A flat, largely β-stranded protein surface poses a problem of chemical matching: acidic, basic and hydrophobic side chains lie side by side, and a binder must suit each without offending its neighbors. The site here belongs to a bacterial pesticidal crystal protein Cry22Aa Ig-like domain-containing protein, and the binder is an antibody Fv. All structures and binding effects described are predicted by computation, and none has been measured.

Target sequence: MNKLLQSLSALGVSATLVTPNLNADATTNTTPQIKGANDIVIKKGQDYNLLNGISAFDKEDGDLTDKIKVDGQIDTSKSGKYQIKYHVTDSDGAIKISTRYIEVK

Starting Fv: VH: EVQLVQSGAEVKKPGESLKISCKGSGYSFTSGWIAWVRQMPGKGLEWMGMIYPDDSDTRYSPSFQGQVTISADKSITTAYLQWSSLKASDTAMYYCARDESDPQDGLGYWGQGTLVTVSS VL: DIVMTQTPLSSPVTLGQPASISCRSSQSLLSDDGDNLLSWLQQRPGQPPRLLIYKASNRASGVPDRFSGSGAGTDFTLKISRVEAEDVGVYYCMQNVKEPGTFGGGTKVEIK

Predicted complex (target, then binder):
Amino acid sequence: MNKLLQSLSALGVSATLVTPNLNADATTNTTPQIKGANDIVIKKGQDYNLLNGISAFDKEDGDLTDKIKVDGQIDTSKSGKYQIKYHVTDSDGAIKISTRYIEVK
Amino acid sequence: EVQLVQSGAEVKKPGESLKISCKGSGYSFTSGWIAWVRQMPGKGLEWMGMIYPDDSDTRYSPSFQGQVTISADKSITTAYLQWSSLKASDTAMYYCARDESDPQDGLGYWGQGTLVTVSS
Amino acid sequence: DIVMTQTPLSSPVTLGQPASISCRSSQSLLSDDGDNLLSWLQQRPGQPPRLLIYKASNRASGVPDRFSGSGAGTDFTLKISRVEAEDVGVYYCMQNVKEPGTFGGGTKVEIK
Repeated sequence: MNKLLQSLSALGVSATLVTPNLNADATTNTTPQIKGANDIVIKKGQDYNLLNGISAFDKEDGDLTDKIKVDGQIDTSKSGKYQIKYHVTDSDGAIKISTRYIEVK
Repeated sequence: EVQLVQSGAEVKKPGESLKISCKGSGYSFTSGWIAWVRQMPGKGLEWMGMIYPDDSDTRYSPSFQGQVTISADKSITTAYLQWSSLKASDTAMYYCARDESDPQDGLGYWGQGTLVTVSS
Repeated sequence: DIVMTQTPLSSPVTLGQPASISCRSSQSLLSDDGDNLLSWLQQRPGQPPRLLIYKASNRASGVPDRFSGSGAGTDFTLKISRVEAEDVGVYYCMQNVKEPGTFGGGTKVEIK
């Protein structure tokens, strides 16, 4: 009936010690994660790079920080609340977007 | 206000090249994706691809990869859709579009469309 | 690609009566932030598409409150509580969970 079971018994080898991580599901893809996109307040006239402190990571793809695209803009000469969105796509096409508000005072 | 203004209708013959345009205004052109959407006569909407004008990162639907070229010239805030050799089956309305303020909020801003007619 | 399936293909409606349009996706549209990333577009005859609903249930700016969206996961509904003459057109669902973006096949709403 099952020659594989007989073969494993004859060899005396525990397959569980050899292979537990070989079946990490390479086809399973998680959504990328974006860190650092929290709301902040900055002073009028302050220089601010929208990518400061923003990073992206995906379990399968690793560091995706250099793939982040930014939607939105701020004018640091004008008081107001500005909506900024950060988005990144992994190699499987899964999309992550993180939204923050930057207030200029 | 955000506006997407497309180039005018085109009447072409098979085998000719064509480049149509979508000029954006009222926002930072480099800070968002611009998508192209095809609508064949009497048919639904088909997402063709998109470009991020700041770095020219360009994404295509598999159905359109190798069939068209999407490009942008950020100095004149304009995106392009281009064919090297038109076919009669390229007859369609073509729209450019972008999201309102969140790419996952869908496509909130649309151009008026460019009708491309390809016939012998 | 995520396949988006709309029903019905055509929805003839008596003026002033409700209409209901279904959209089903081949994969869940639920993001890990808890948002259902499904949009509804309206295309009136001879016009470009117009965004009606984003994130399944939020009305876009300027959209009348007779339009409402509901649903989660893979099953979504657009409702028009009282159809008006200007609501004639084709309605599309769209997903932005995964590239490439994809549209449903459309539902034509017309006055009978």

Numbering is sequential along each chain and follows no antibody scheme. Binder residues are marked heavy or light, and unmarked residues belong to the target. At the start, the heavy chain faces K69, D71, H87 and I97, while the light chain meets T31, Q33 and the stretch from T89 to K96. Each candidate is made from, and compared with, the best design so far, called the incumbent.

The first candidate carries heavy R59S, replacing a CDR-H2 arginine that only grazes T89. It is expected to be a weaker binder. No reliable pose emerges, and so faint an original contact does not explain the loss.

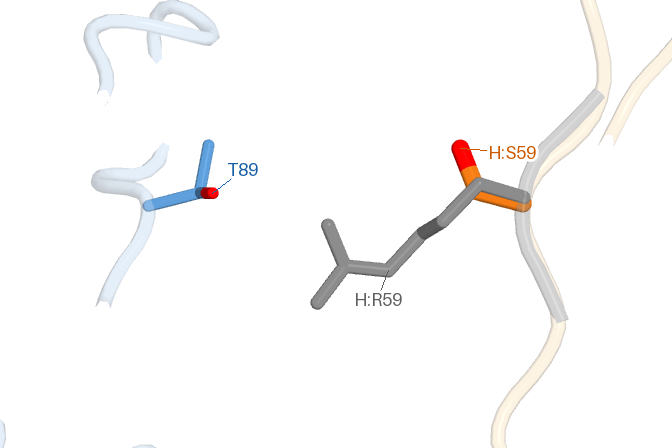
Heavy R59S is overlaid on the earlier pose near T89, with the old side chain gray, the new one orange and the target blue. The close-ups each come from a single predicted structure, whose polar contacts are dashed; the description keeps to bonds found in a majority of the models.

Heavy D57N alters a CDR-H2 aspartate that rests against K69 and forms a salt bridge with it. A weaker binder is expected. The candidate cannot be placed with confidence, but asparagine keeps roughly the shape of aspartate without its charge, so loss of the ion pair is the likely cause.

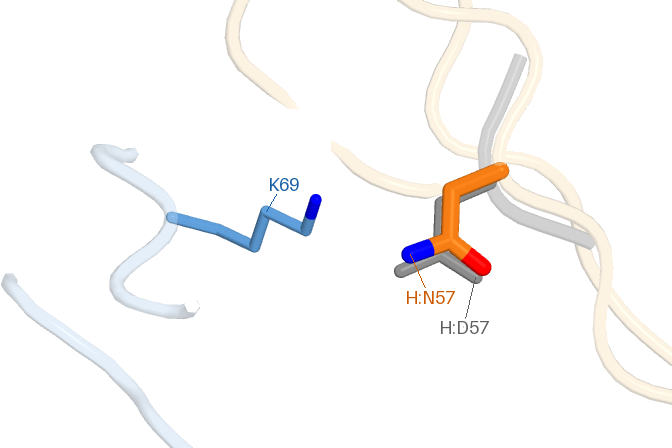
Heavy D57N is overlaid on the earlier pose beside K69.

Heavy D54G removes a CDR-H2 side chain that has no consistent contact with the target. This candidate is expected to be a stronger binder and becomes the incumbent. Glycine makes no consistent contact either, so any benefit is presumably indirect, perhaps through the wider range of backbone angles it allows the loop.

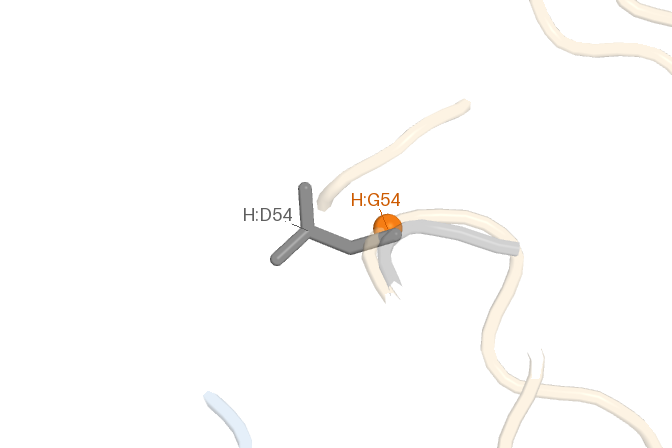
Heavy D54G is shown with no target residue near enough to draw.

In CDR-H3, heavy D102L replaces an aspartate that brushes Q83 and Y101. Expected binding is about the same, and the edit is not kept. Leucine settles against D71, where a nonpolar side chain probably gains little from a charged partner.

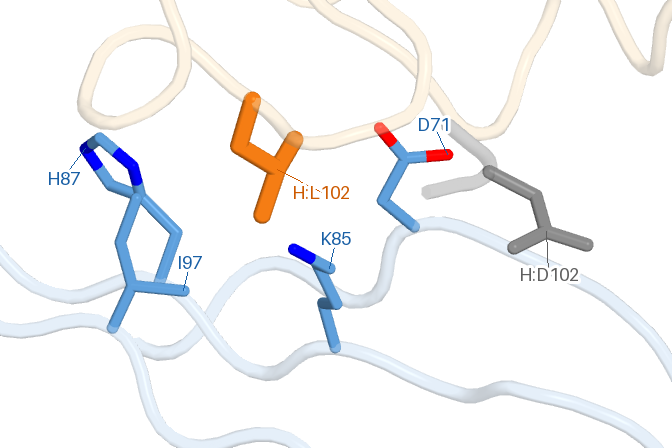
Heavy D102L is shown with D71, K85, H87 and I97, the old binder overlaid on the new pose.

Heavy G32E adds an acidic side chain in CDR-H1, where glycine makes only glancing contact with V70 and D71. The result is expected to be a weaker binder. Glutamate lies close to D71, and repulsion between the carboxylates is a plausible cause. The pose shifts, and although heavy W33 gains a hydrogen bond to H87, heavy S28 leaves Q73 and heavy S31 loses its backbone hydrogen bond with G72.

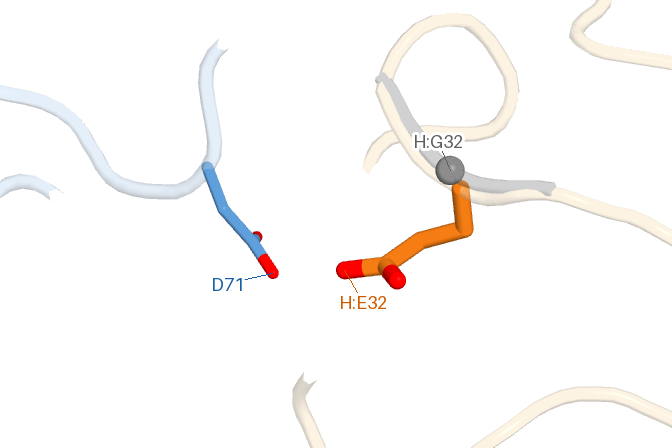
Heavy G32E is shown beside D71, the old binder overlaid on the new pose.

Heavy G32K puts a basic side chain on the same glycine at the edge of V70 and D71. Expected to be a stronger binder, it takes over as the incumbent. Lysine lies against D71 and forms a salt bridge, while heavy S31 also comes to rest on D71. The pose again shifts, with the same losses at Q73 and G72 and the same gain at H87, which points to the sign of the charge as the important difference from glutamate.

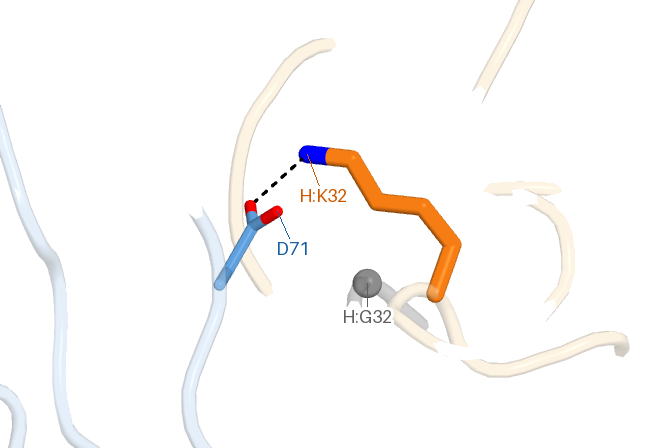
Heavy G32K is shown beside D71.

Light V97I enlarges a CDR-L3 valine that, in the incumbent, lightly touches G93, A94 and I95. No appreciable change in binding is expected, so valine stays. Isoleucine skims the same residues, and its extra carbon apparently finds nothing to fill.

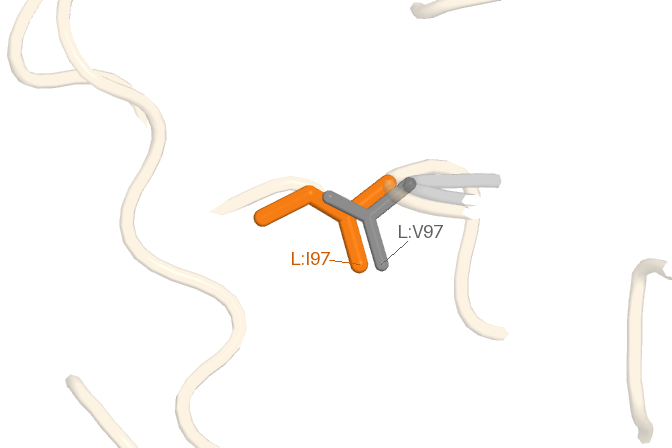
Light V97I is shown with no target residue close enough to include.

Light D32R reverses the charge of a CDR-L1 aspartate that sits against T31 and pairs with K96. This is expected to give a weaker binder. Arginine still reaches T31 but brings a positive charge near K96, probably turning attraction into repulsion. Farther off, light E99 loses its hydrogen bonds to T89 and G93, and light K98 lifts away from G93.

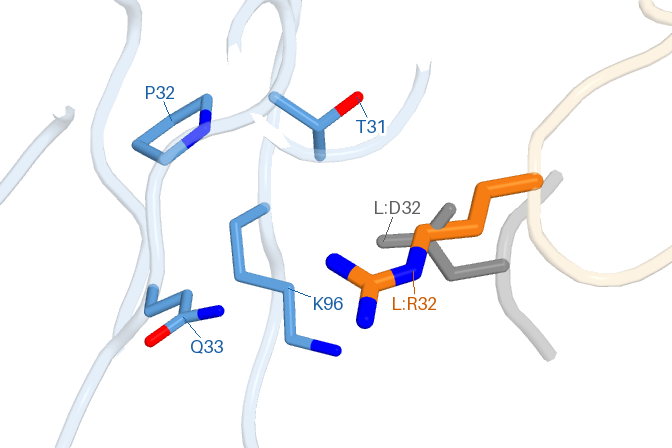
Light D32R is shown with T31, P32, Q33 and K96.

Light K98S shortens a CDR-L3 lysine that lies against G93. The candidate is expected to bind more weakly. Serine makes only marginal contact with G93 and A94, suggesting that the long lysine side chain covers surface that a small residue cannot.

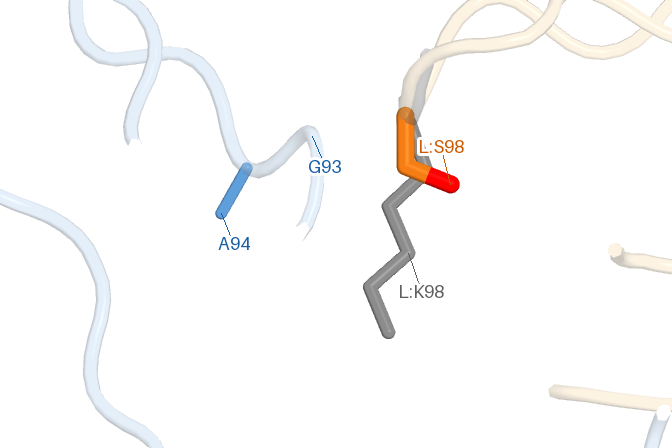
Light K98S is shown with G93 and A94, the old binder overlaid on the new pose.

Heavy W33Y exchanges one aromatic residue for another in CDR-H1, where tryptophan leans on K69 and hydrogen-bonds to H87. The expectation is a weaker binder. Tyrosine touches H87 but keeps neither original interaction, and new contacts between heavy R59 and T89 do not compensate. The larger indole seems better shaped to serve K69 and H87 together.

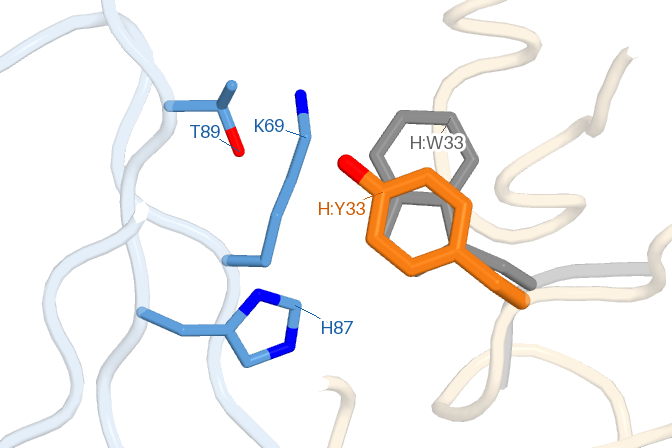
Heavy W33Y is shown with K69, H87 and T89.

Heavy D102L returns on the present incumbent, in which the aspartate forms a salt bridge with K85 and contacts I97. This time the candidate is expected to be a weaker binder. Leucine fits against both K85 and I97 but cannot pair charges. The same edit was neutral when the aspartate had no salt bridge to lose, so its cost appears to depend on the surrounding pose.

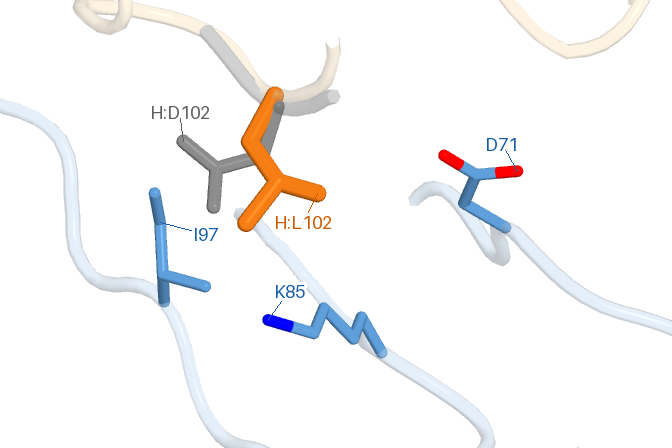
Heavy D102L is shown with D71, K85 and I97.

Light E99L replaces a CDR-L3 glutamate that touches and hydrogen-bonds to T89, and whose backbone bonds to that of G93. A binder of similar strength is expected, and the incumbent stands. Leucine keeps the backbone bond and rests on T89 and G93, but loses the hydrogen bond to T89. Heavy R59 gains bonds to the backbone of T89 and D90, while heavy K32 and light K98 lose some packing, so gains and losses may cancel.

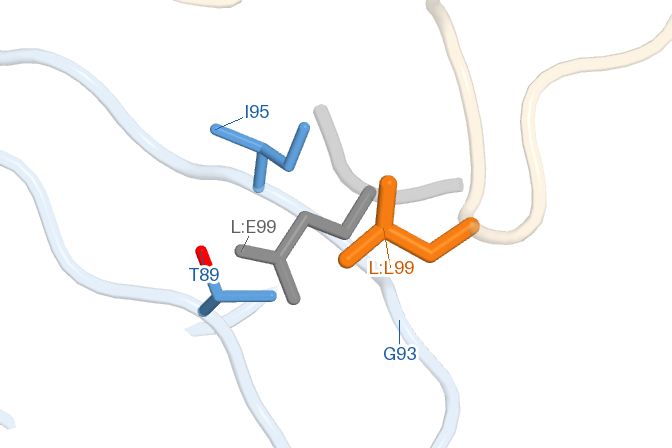
Light E99L is shown with T89, G93 and I95.

Heavy Y52Q removes a CDR-H2 tyrosine that lies against K69 and hydrogen-bonds to the backbone of V70. The candidate is expected to be a far weaker binder. With no dependable pose, the reason is uncertain, but flexible glutamine probably cannot replace the broad, rigid ring beside K69.

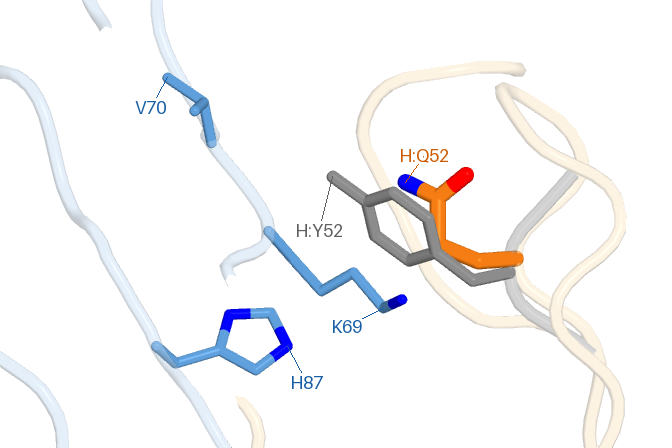
Heavy Y52Q is overlaid on the earlier pose with K69, V70 and H87.

Light E99K reverses the charge of the glutamate that bonds to T89 and G93. It is expected to be a stronger binder and is carried forward. Lysine keeps the backbone bond with G93 and lies against I95. Heavy Y52 trades its bond to V70 for contact with H87, heavy W33 loses its bond to H87, and heavy R59 engages T89. Because leucine also removed the acid and brought in heavy R59 without benefit, the gain may owe more to the I95 contact or the positive charge.

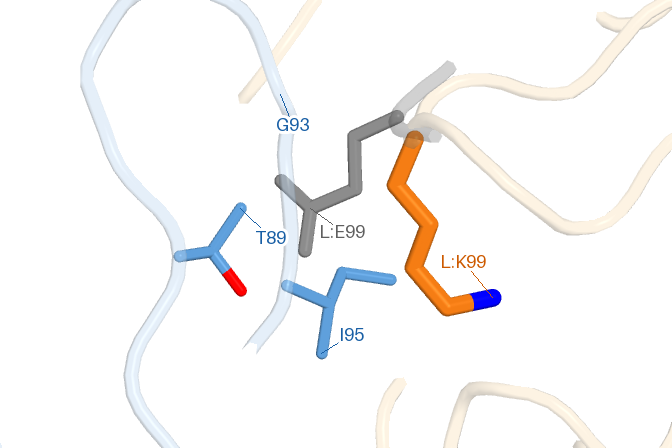
Light E99K is shown with T89, G93 and I95.

Heavy K32Y substitutes an aromatic ring for the lysine paired with D71. A much weaker binder is expected. Tyrosine only brushes K85, and the pose shifts so that heavy P103 leaves H87 and heavy Q104 leaves I97. The lost salt bridge and the displacement of these CDR-H3 contacts probably both contribute.

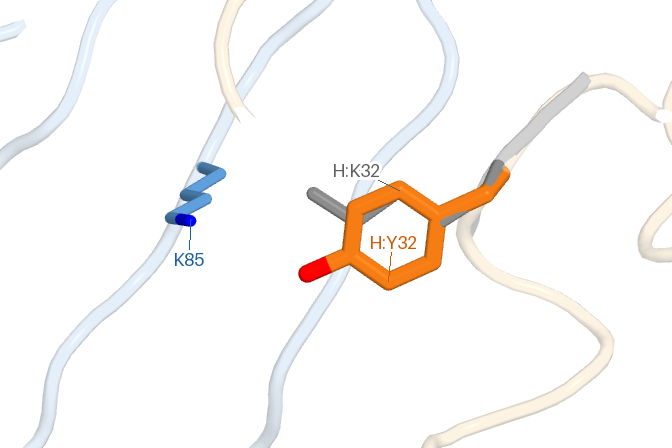
Heavy K32Y is shown with K85, the old binder overlaid on the new pose.

Heavy Q104L changes a CDR-H3 glutamine that lies across I95 and I97. The candidate is expected to bind about as well as the incumbent, which is retained. Leucine covers the same isoleucines, suggesting that glutamine already supplies the useful packing.

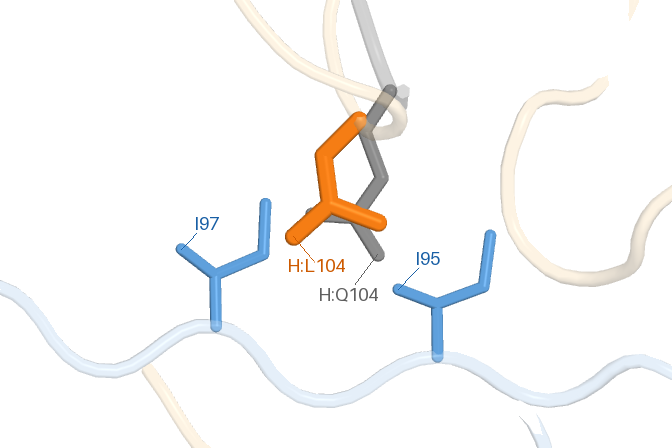
Heavy Q104L is shown with I95 and I97.

The best design overall is heavy G32K + heavy D54G + light E99K. It is expected to be a far stronger binder than the start, and its interface is predicted with confidence.

Final Fv: VH: EVQLVQSGAEVKKPGESLKISCKGSGYSFTSKWIAWVRQMPGKGLEWMGMIYPGDSDTRYSPSFQGQVTISADKSITTAYLQWSSLKASDTAMYYCARDESDPQDGLGYWGQGTLVTVSS VL: DIVMTQTPLSSPVTLGQPASISCRSSQSLLSDDGDNLLSWLQQRPGQPPRLLIYKASNRASGVPDRFSGSGAGTDFTLKISRVEAEDVGVYYCMQNVKKPGTFGGGTKVEIK

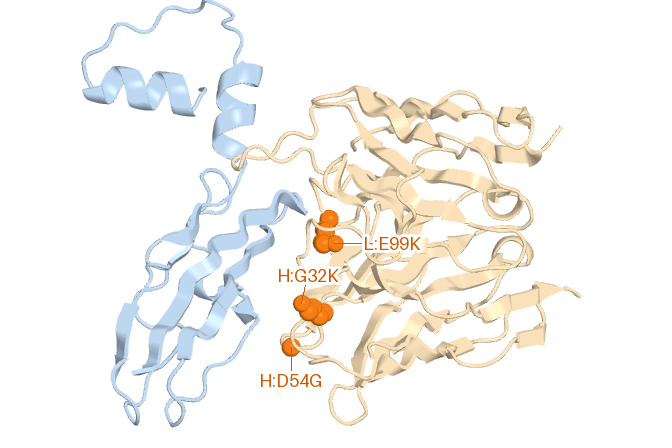
The final complex shows the target in pale blue, the binder in pale orange and the side chains that differ from the start as orange spheres.

The predictions favor a binder that answers this target's charges one by one: lysine at heavy 32 for D71, and aspartates at heavy 55 and 57 for K69, at heavy 102 for K85, and at light 32 and 33 near K96. They also favor tryptophan at heavy 33 and especially tyrosine at heavy 52 against K69. Long basic side chains suit the region from T89 to I95, with arginine at heavy 59 reaching the target backbone and lysines at light 98 and 99 covering G93 and I95. Heavy P103 and either glutamine or leucine at heavy 104 cover I95 and I97, and glycine is preferred to aspartate at heavy 54, away from direct contact.

The predictions disfavor an acid beside D71, a base beside K96, tyrosine at heavy 32, smaller replacements for the aromatics on K69, serine at heavy 59 or light 98, and neutral residues in place of established salt bridges. Added hydrophobicity alone brings no expected gain at the positions tried.